We start with a nanobody set against a bacterial flavodoxin domain-containing protein.

The target reads: MKTLITYCTTHGCTEKTATELKQFLGGEVLLINLKKEAVNDLSSFDRIIVGGSIHAGQIQKKVKEFCNDHLETLKNKELGLFICCMEEGEKAEIQLHDAFPEGLLLSAKATACLGGEFDFNKMNFFQKLIVKKVSKVENSVSHLNHDAIKRFSQQMNQIFNPFMFFV

The starting nanobody reads: EVQLVESGGGVVQPGGSLRLSCVASRITYTLYKMAWYRQTPGNQRDWLATIDEYDRTAYADSVKGRFTVSRDNAKNTVYLQMNSLRPEDTALYYCRDIYNSYWGQGTLVTVSS

Predicted structure:
């Protein structure tokens, strides 16, 4: 099985998440940061996972563009979708559903909010000021949900098969 | 092994209606998140509609308002009600189990005068 994980990251959260997913998925896994590279041909991949970070309530533009540019192809692949965000519970679910076209969300094998982090060492002064004011967080923090990352990868790897226990 | 079985295809005149059904080959296999696609020769399968286990639905713009996906949990069956059929709706129609990535073999719908 050949898997593509596309993500977009400025501050490393989605890259950390994508790297951890790769460790659990197995098979050939290619990671592409949409901020650095374009992906024009998806035909060679059996499975595609698209991820991005939420900034000011919106997923990154490069991720939106990738989804829109490849909409019909993505709906035909074994598809996973994830966001990295600092919100939890219902707010995180709202951000997930706002981040991707409804057709992709309902065609996806797995969707998840995988937590987030602020790494102030990778931010300039104004970025830190804005993040501290909006989030009310004074220091670097990681709320990556490693259990959710593992569960998402398990959903992508395993057929959810209610007949497993009959065999 | 589980197979998905579509039925209800046939020949219908423009403006007509058909109802497609999708069942699993094993009665104990639960249909959770299911989608309908169609395919014409030489083209990729086109997504039409999805229904999840909470009965949330979404539709492609080309069929919104004409097609309705539904489920009957007592019969473990997913349906595609197709109304106001047009010649361009002529295709092989497939159901897909999204969570387990199973496809049916398809049922042919022909819309012709």
């Amino acid at each position: 099985m050949k898997t593509l994980i596309t993500y977009c990251t400025t501050h490393g959260c989605t890259e950390k998440t994508a790297t951890e997913l790769k460790q659990f998925l197995g098979g050939e896994v290619l990671l592409i940061n949409l901020k650095k590279e374009a992906v024009n041909d998806l035909s060679s991949f059996d499975r595609i996972i698209v991820g991005g970070s939420i900034h000011a309530g919106q997923i990154q533009k490069k991720v939106k563009e990738f989804c829109n540019d490849h909409l019909e192809t993505l709906k035909n692949k074994e598809l996973g979708l994830f966001i990295c965000c600092m919100e939890e519970g219902e707010k995180a679910e709202i951000q997930l559903h706002d981040a991707f076209p409804e057709g992709l969300l309902l065609s996806a094998k797995a969707t998840a909010c995988l937590g987030g982090e602020f790494d102030f060492n990778k931010m300039n002064f104004f970025q830190k000021l804005i993040v501290k004011k909006v989030s009310k967080v004074e220091n670097s923090v990681s709320h990556l949900n490693h259990d959710a990352i593992k569960r998402f990868s398990q959903q992508m790897n395993q057929i959810f098969n209610p007949f497993m226990f009959f065999v | 092994e589980v197979q998905l079985v579509e039925s209800g295809g046939g020949v219908v005149q423009p403006g007509g209606s058909l109802r497609l059904s999708c069942v699993a080959s094993r009665i104990t296999y639960t249909l959770y998140k299911m989608a309908w696609y169609r395919q014409t020769p030489g083209n990729q399968r086109d997504w039409l509609a999805t229904i999840d286990e909470y009965d949330r639905t979404a539709y492609a713009d080309s069929v919104k308002g004409r097609f309705t996906v539904s489920r009957d949990n007592a019969k473990n069956t997913v349906y595609l009600q197709m109304n106001s059929l047009r010649p361009e709706d002529t295709a092989l129609y497939y159901c897909r189990d999204i969570y387990n990535s199973y496809w049916g073999q398809g049922t042919l719908v022909t819309v012709s005068s």

Every structure here, and every gain, loss or tie, is computed rather than measured. Numbering runs sequentially along each chain, without an antibody scheme.

The nanobody uses both loops and framework. From CDR1, K33 hydrogen-bonds to the target backbone at L105 and A108, while R26, T28 and Y29 gather around target F163. CDR2 covers target L106, framework residues Y37, R45 and W47 meet a helix end at target K75 and N76, and CDR3 reaches from that helix across to target F160. This is our first baseline, the design an edit has to beat.

Round one is I98L, in CDR3. Following this edit, the target is predicted to be bound worse than by the baseline. Isoleucine rests against target S107, whereas with leucine the nanobody cannot be placed reliably. The two are the same size, so the position of the branch may matter. We keep isoleucine.

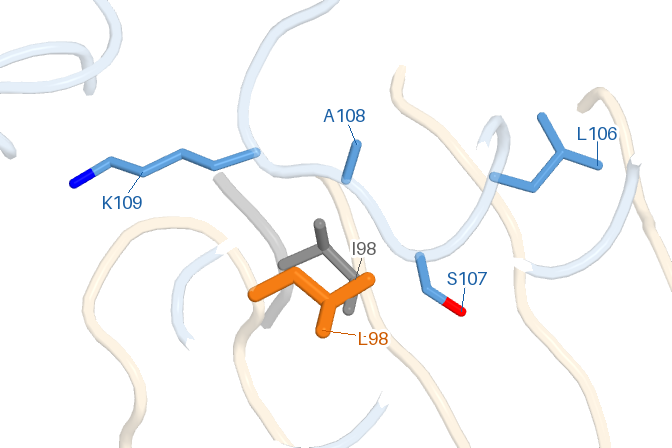
I98L beside target L106 to K109, with the old side chain gray, the new one orange and target residues blue. Here and below, any dashes link polar atoms that lie close in one sampled model; the text counts only contacts that most of the models share.

Round two pairs Y29A and Y32L in CDR1. With these edits, computed binding comes out stronger than for the baseline. Alanine gives up the contact Y29 had with target F163, while leucine takes over from Y32 against target F160. Less aromatic bulk may help the loop settle, though we cannot credit either edit alone. Both carry forward.

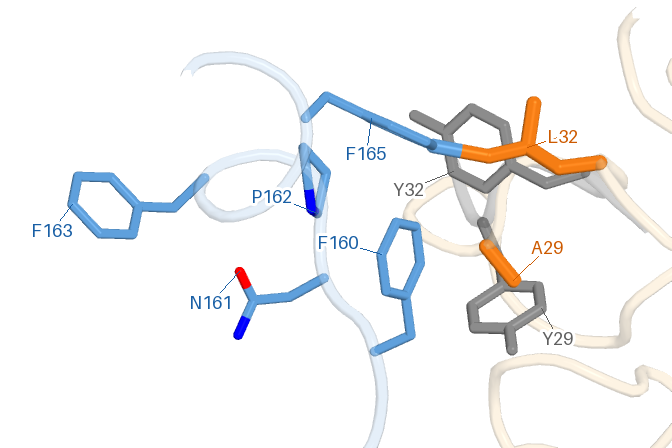
Y29A and Y32L near target F160, P162 and F163.

Round three, S101A in CDR3, is expected to weaken the complex. In the baseline, the serine hydrogen-bonds to target E78 and K109. Alanine lacks the hydroxyl, and the variant finds no dependable binding position, which suggests those bonds help locate the loop. Serine stays.

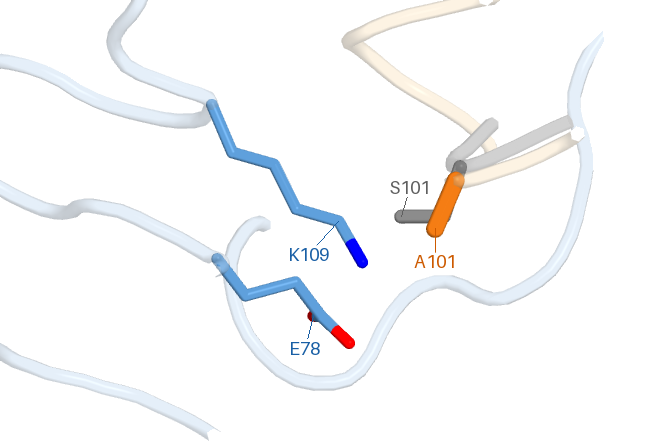
S101A with target E78 and K109.

Round four is T57I, in CDR2. In silico, its affinity improves over the baseline. Both side chains only graze target E102 and L106, so the local contacts don't explain the gain. Elsewhere, binder K33 adds a hydrogen bond to the backbone of target L106, so the effect may be indirect. T57I joins the baseline.

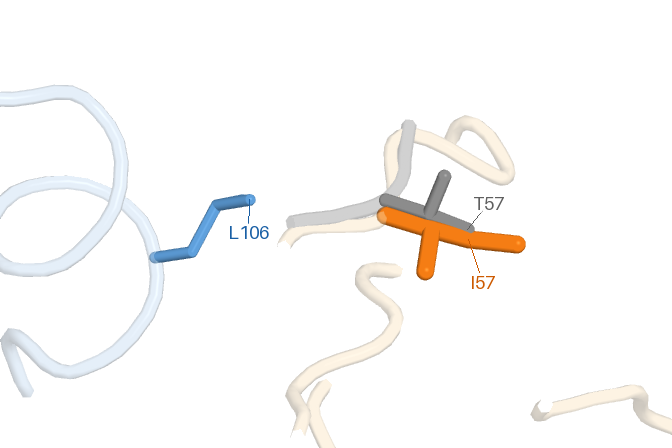
T57I near target L106.

Round five combines L32Y in CDR1 with Y99Q in CDR3, and the prediction is greatly impaired binding. Position 32 has no lasting contact in either model. Y99 lies against target K109, whereas glutamine only brushes K109, Q155 and Q158 on the target. Binder I98 gains contact with target S107, but binder K33 loses its hold on target L106, and binder N100 its bond to the backbone of target F160. Losing a flat ring against the lysine is a plausible cause, though the pairing leaves that open. We take neither edit.

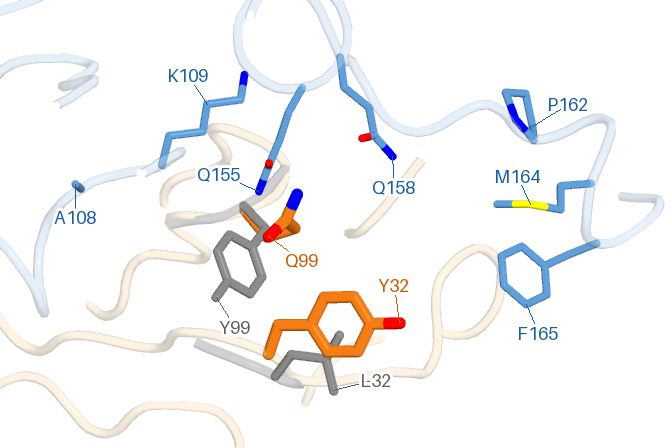
L32Y and Y99Q with target residues including K109, Q155, Q158 and P162.

Round six brings Y54L, in CDR2, after which the target is predicted to be bound about as well as by the baseline. Neither residue engages the target steadily. Contacts shuffle elsewhere, with binder W47 reaching target G103 and binder Y102 leaving target I159, to no net benefit. The baseline stands.

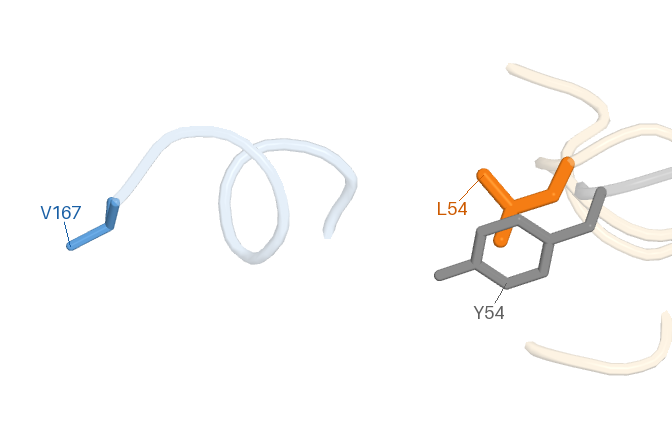
Y54L and target V167.

Round seven is R56L, also in CDR2. Modelled binding comes out about equal to the baseline. Arginine skims target H97 and L106, and leucine skims only the latter, so the positive charge seems to contribute little at this edge. We keep R56.

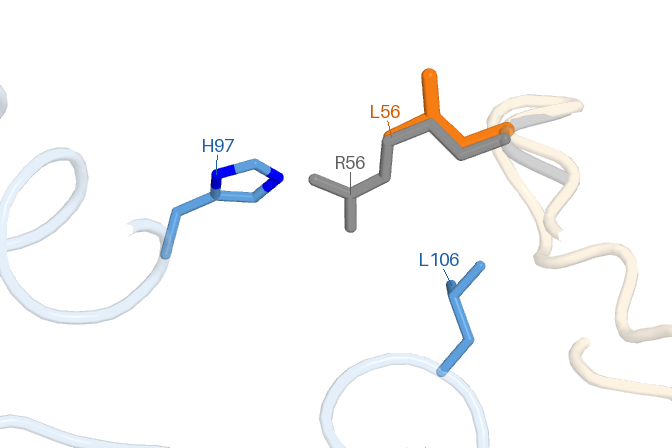
R56L beside target H97 and L106.

Round eight, K33Q in CDR1, is expected to weaken the complex greatly. The lysine lies along target L106 and hydrogen-bonds to the target backbone at L105, L106 and A108. A helix ends here, and the exposed carbonyls at such an end suit a positive charge. Glutamine can donate hydrogen bonds, but it is shorter and neutral, which may be why no convincing complex emerges. We drop the edit.

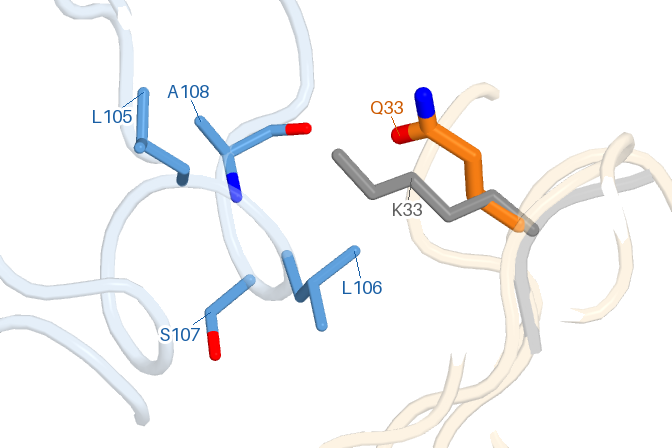
K33Q laid onto the earlier design's pose, beside target L105 to A108.

Round nine tries K33L. In silico, affinity declines sharply relative to the baseline, and again the nanobody's placement is uncertain. Leucine offers hydrophobic surface for target L106, but its side chain cannot bond to the backbone. Since neither replacement serves, the site probably needs lysine's reach and charge. K33 remains.

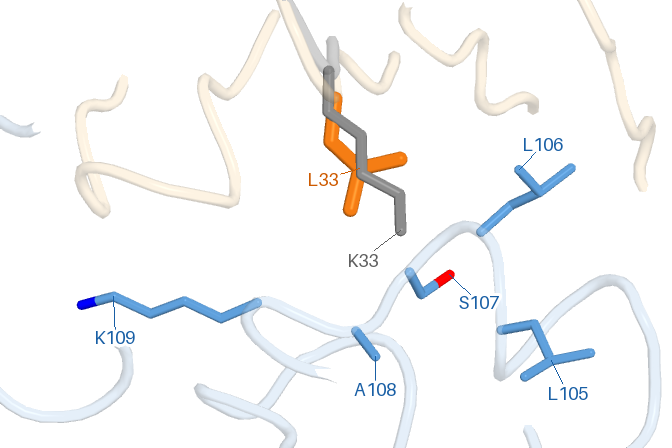
K33L laid onto the earlier design's pose, beside target L105 to K109.

Round ten is A58G, in CDR2, and the prediction is greatly improved binding. Alanine makes only glancing contact with target E102, G103 and L106, and glycine just with L106. The framework, however, draws in: binder Q44 gains a hydrogen bond to target T73, and binder W47 settles against target G103. Perhaps removing the methyl, or freeing the backbone, lets this face seat better. The gain comes even though binder D46 nears the like-charged target E72, K33 loses its bond to target L106, and binder D52 and Y102 lose contacts. A58G carries forward.

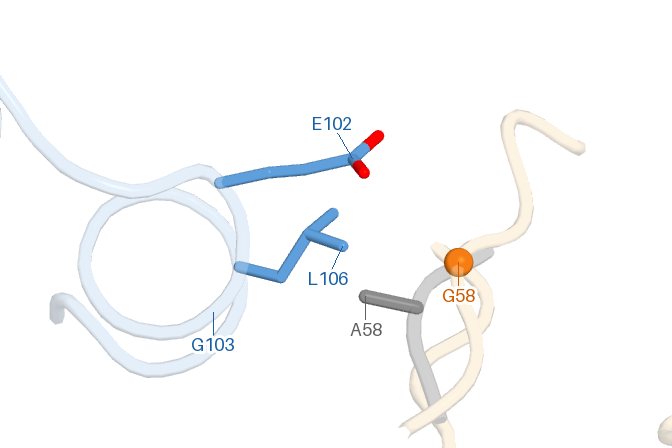
A58G with target E102, G103 and L106.

Round eleven is R96T, in CDR3. Following it, the target is predicted to be bound far worse than by the baseline. Arginine hydrogen-bonds to the target backbone at K75 and K77, another helix end. Threonine, short and neutral, makes no stable contact. The nanobody shifts, picking up contacts elsewhere but losing the bonds from Q44 and R45 to target T73 and N76, so the arginine appears to anchor this side. It stays.

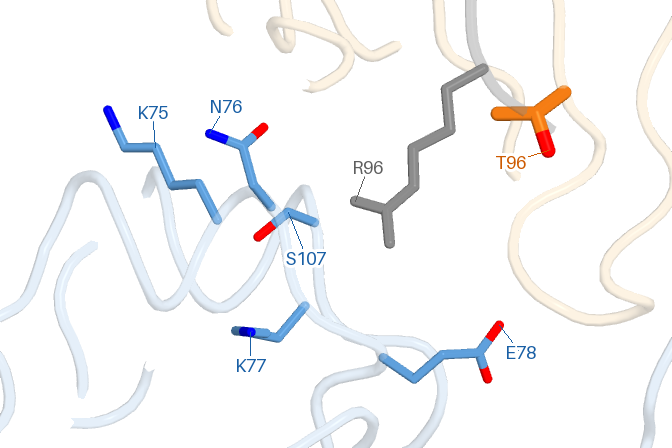
R96T near target K75 to E78 and S107.

Round twelve is T30V, in CDR1. With it, computed binding comes out about level with the baseline. Threonine just reaches target P162, and valine, similar in shape but without the hydroxyl, has no consistent contact. Little seems to depend on that touch, and the baseline is unchanged.

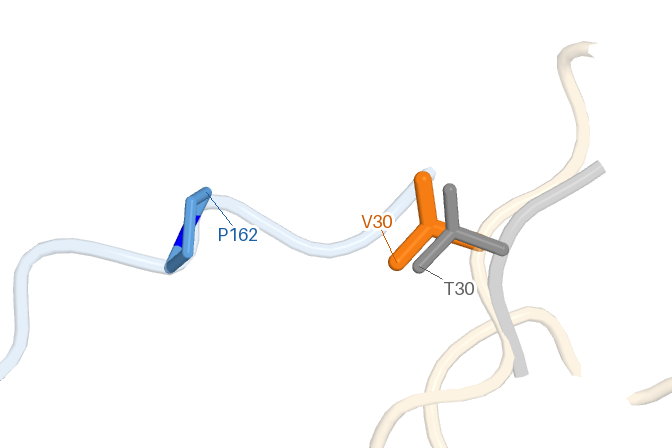
T30V and target P162.

Round thirteen, L32V in CDR1 with R96N in CDR3, is expected to weaken the complex severely. Valine loses leucine's contact with target F160, and asparagine loses arginine's bonds to target K75 and K77. The nanobody moves, pulling Q44 off target T73 and W47 off target G103 and L106. Given R96T, the missing arginine could be enough, though L32V may contribute. Neither is kept.

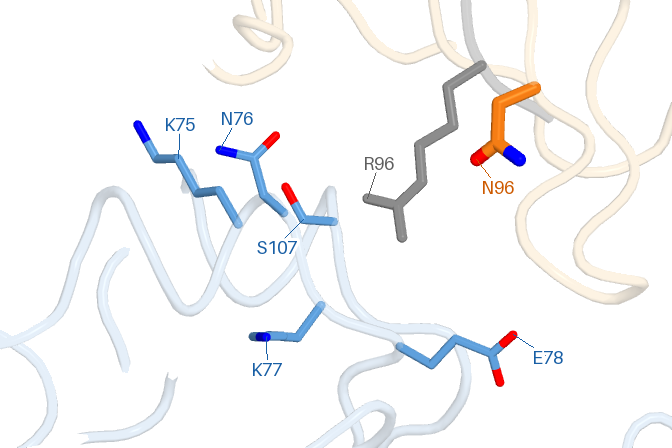
R96N near target K75 to E78 and S107.

Round fourteen pairs I98V and S101P in CDR3. In silico, affinity falls far below the baseline. I98 had met target S107, and S101 had bonded to target E78 and K109, but the variant has no trustworthy placement. Proline removes the hydroxyl and constrains the backbone, either of which could hurt, although this pair cannot divide the blame. We discard both.

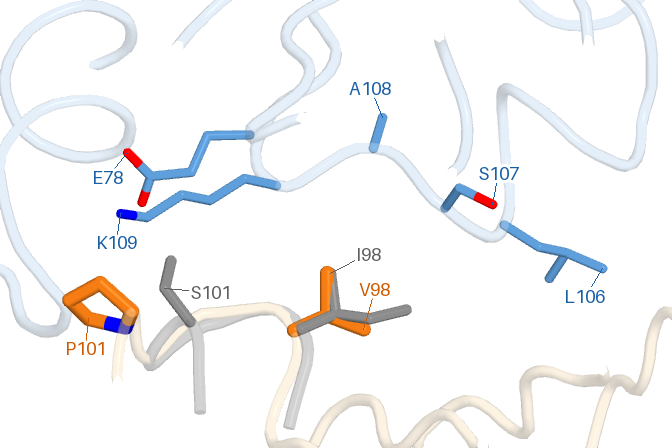
I98V and S101P with target E78 and L106 to K109.

Round fifteen is I98V alone, and the prediction is impaired binding. One carbon shorter, valine trades a firm contact with target S107 for faint ones along target L106 to K109. The loss is milder than the pair's, suggesting that S101P added harm of its own. With leucine also worse, isoleucine's particular shape seems to fit best, and we keep it.

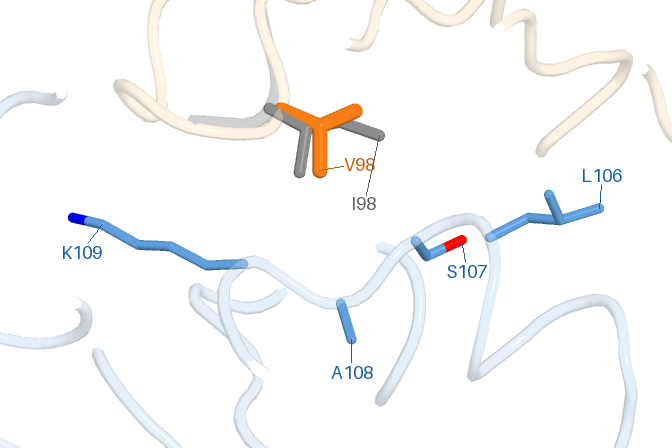
I98V beside target L106 to K109.

The best design, then, is the one from round ten, carrying Y29A, Y32L, T57I and A58G. It is predicted to bind far better than the start, with a confidently modelled interface.

Its sequence is: EVQLVESGGGVVQPGGSLRLSCVASRITATLLKMAWYRQTPGNQRDWLATIDEYDRIGYADSVKGRFTVSRDNAKNTVYLQMNSLRPEDTALYYCRDIYNSYWGQGTLVTVSS

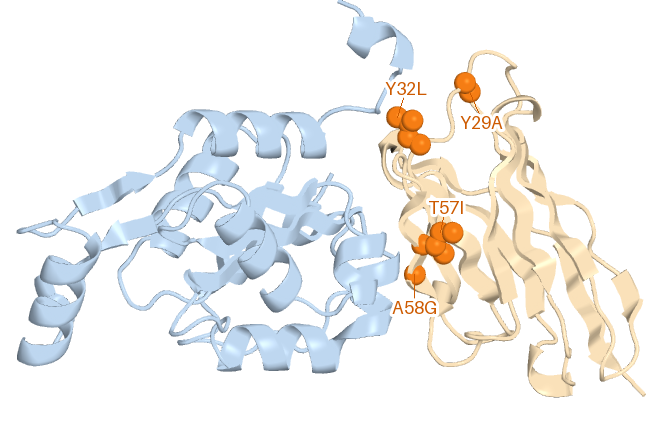
The whole final complex, target pale blue and binder pale orange, with side chains that differ from the start as orange spheres.

So what does this target want? The predictions favor long, positive side chains where its helices end: lysine at binder position 33 and arginine at 96, both bonding to backbone. In CDR3 they favor isoleucine at 98 against target S107, serine at 101 for target E78 and K109, and, less certainly, tyrosine at 99 against target K109. Binder Y37, Q44, R45, W47, T50 and N100 also support the modelled interface, though no edit tests them.

The predicted gains lie around that core: alanine at 29 together with leucine at 32, isoleucine at 57 and especially glycine at 58. Positions 30, 54 and 56 are indifferent to the edits tried. What the predictions advise against is putting shorter, neutral residues at 33 or 96, reshaping I98, or taking the hydroxyl from S101.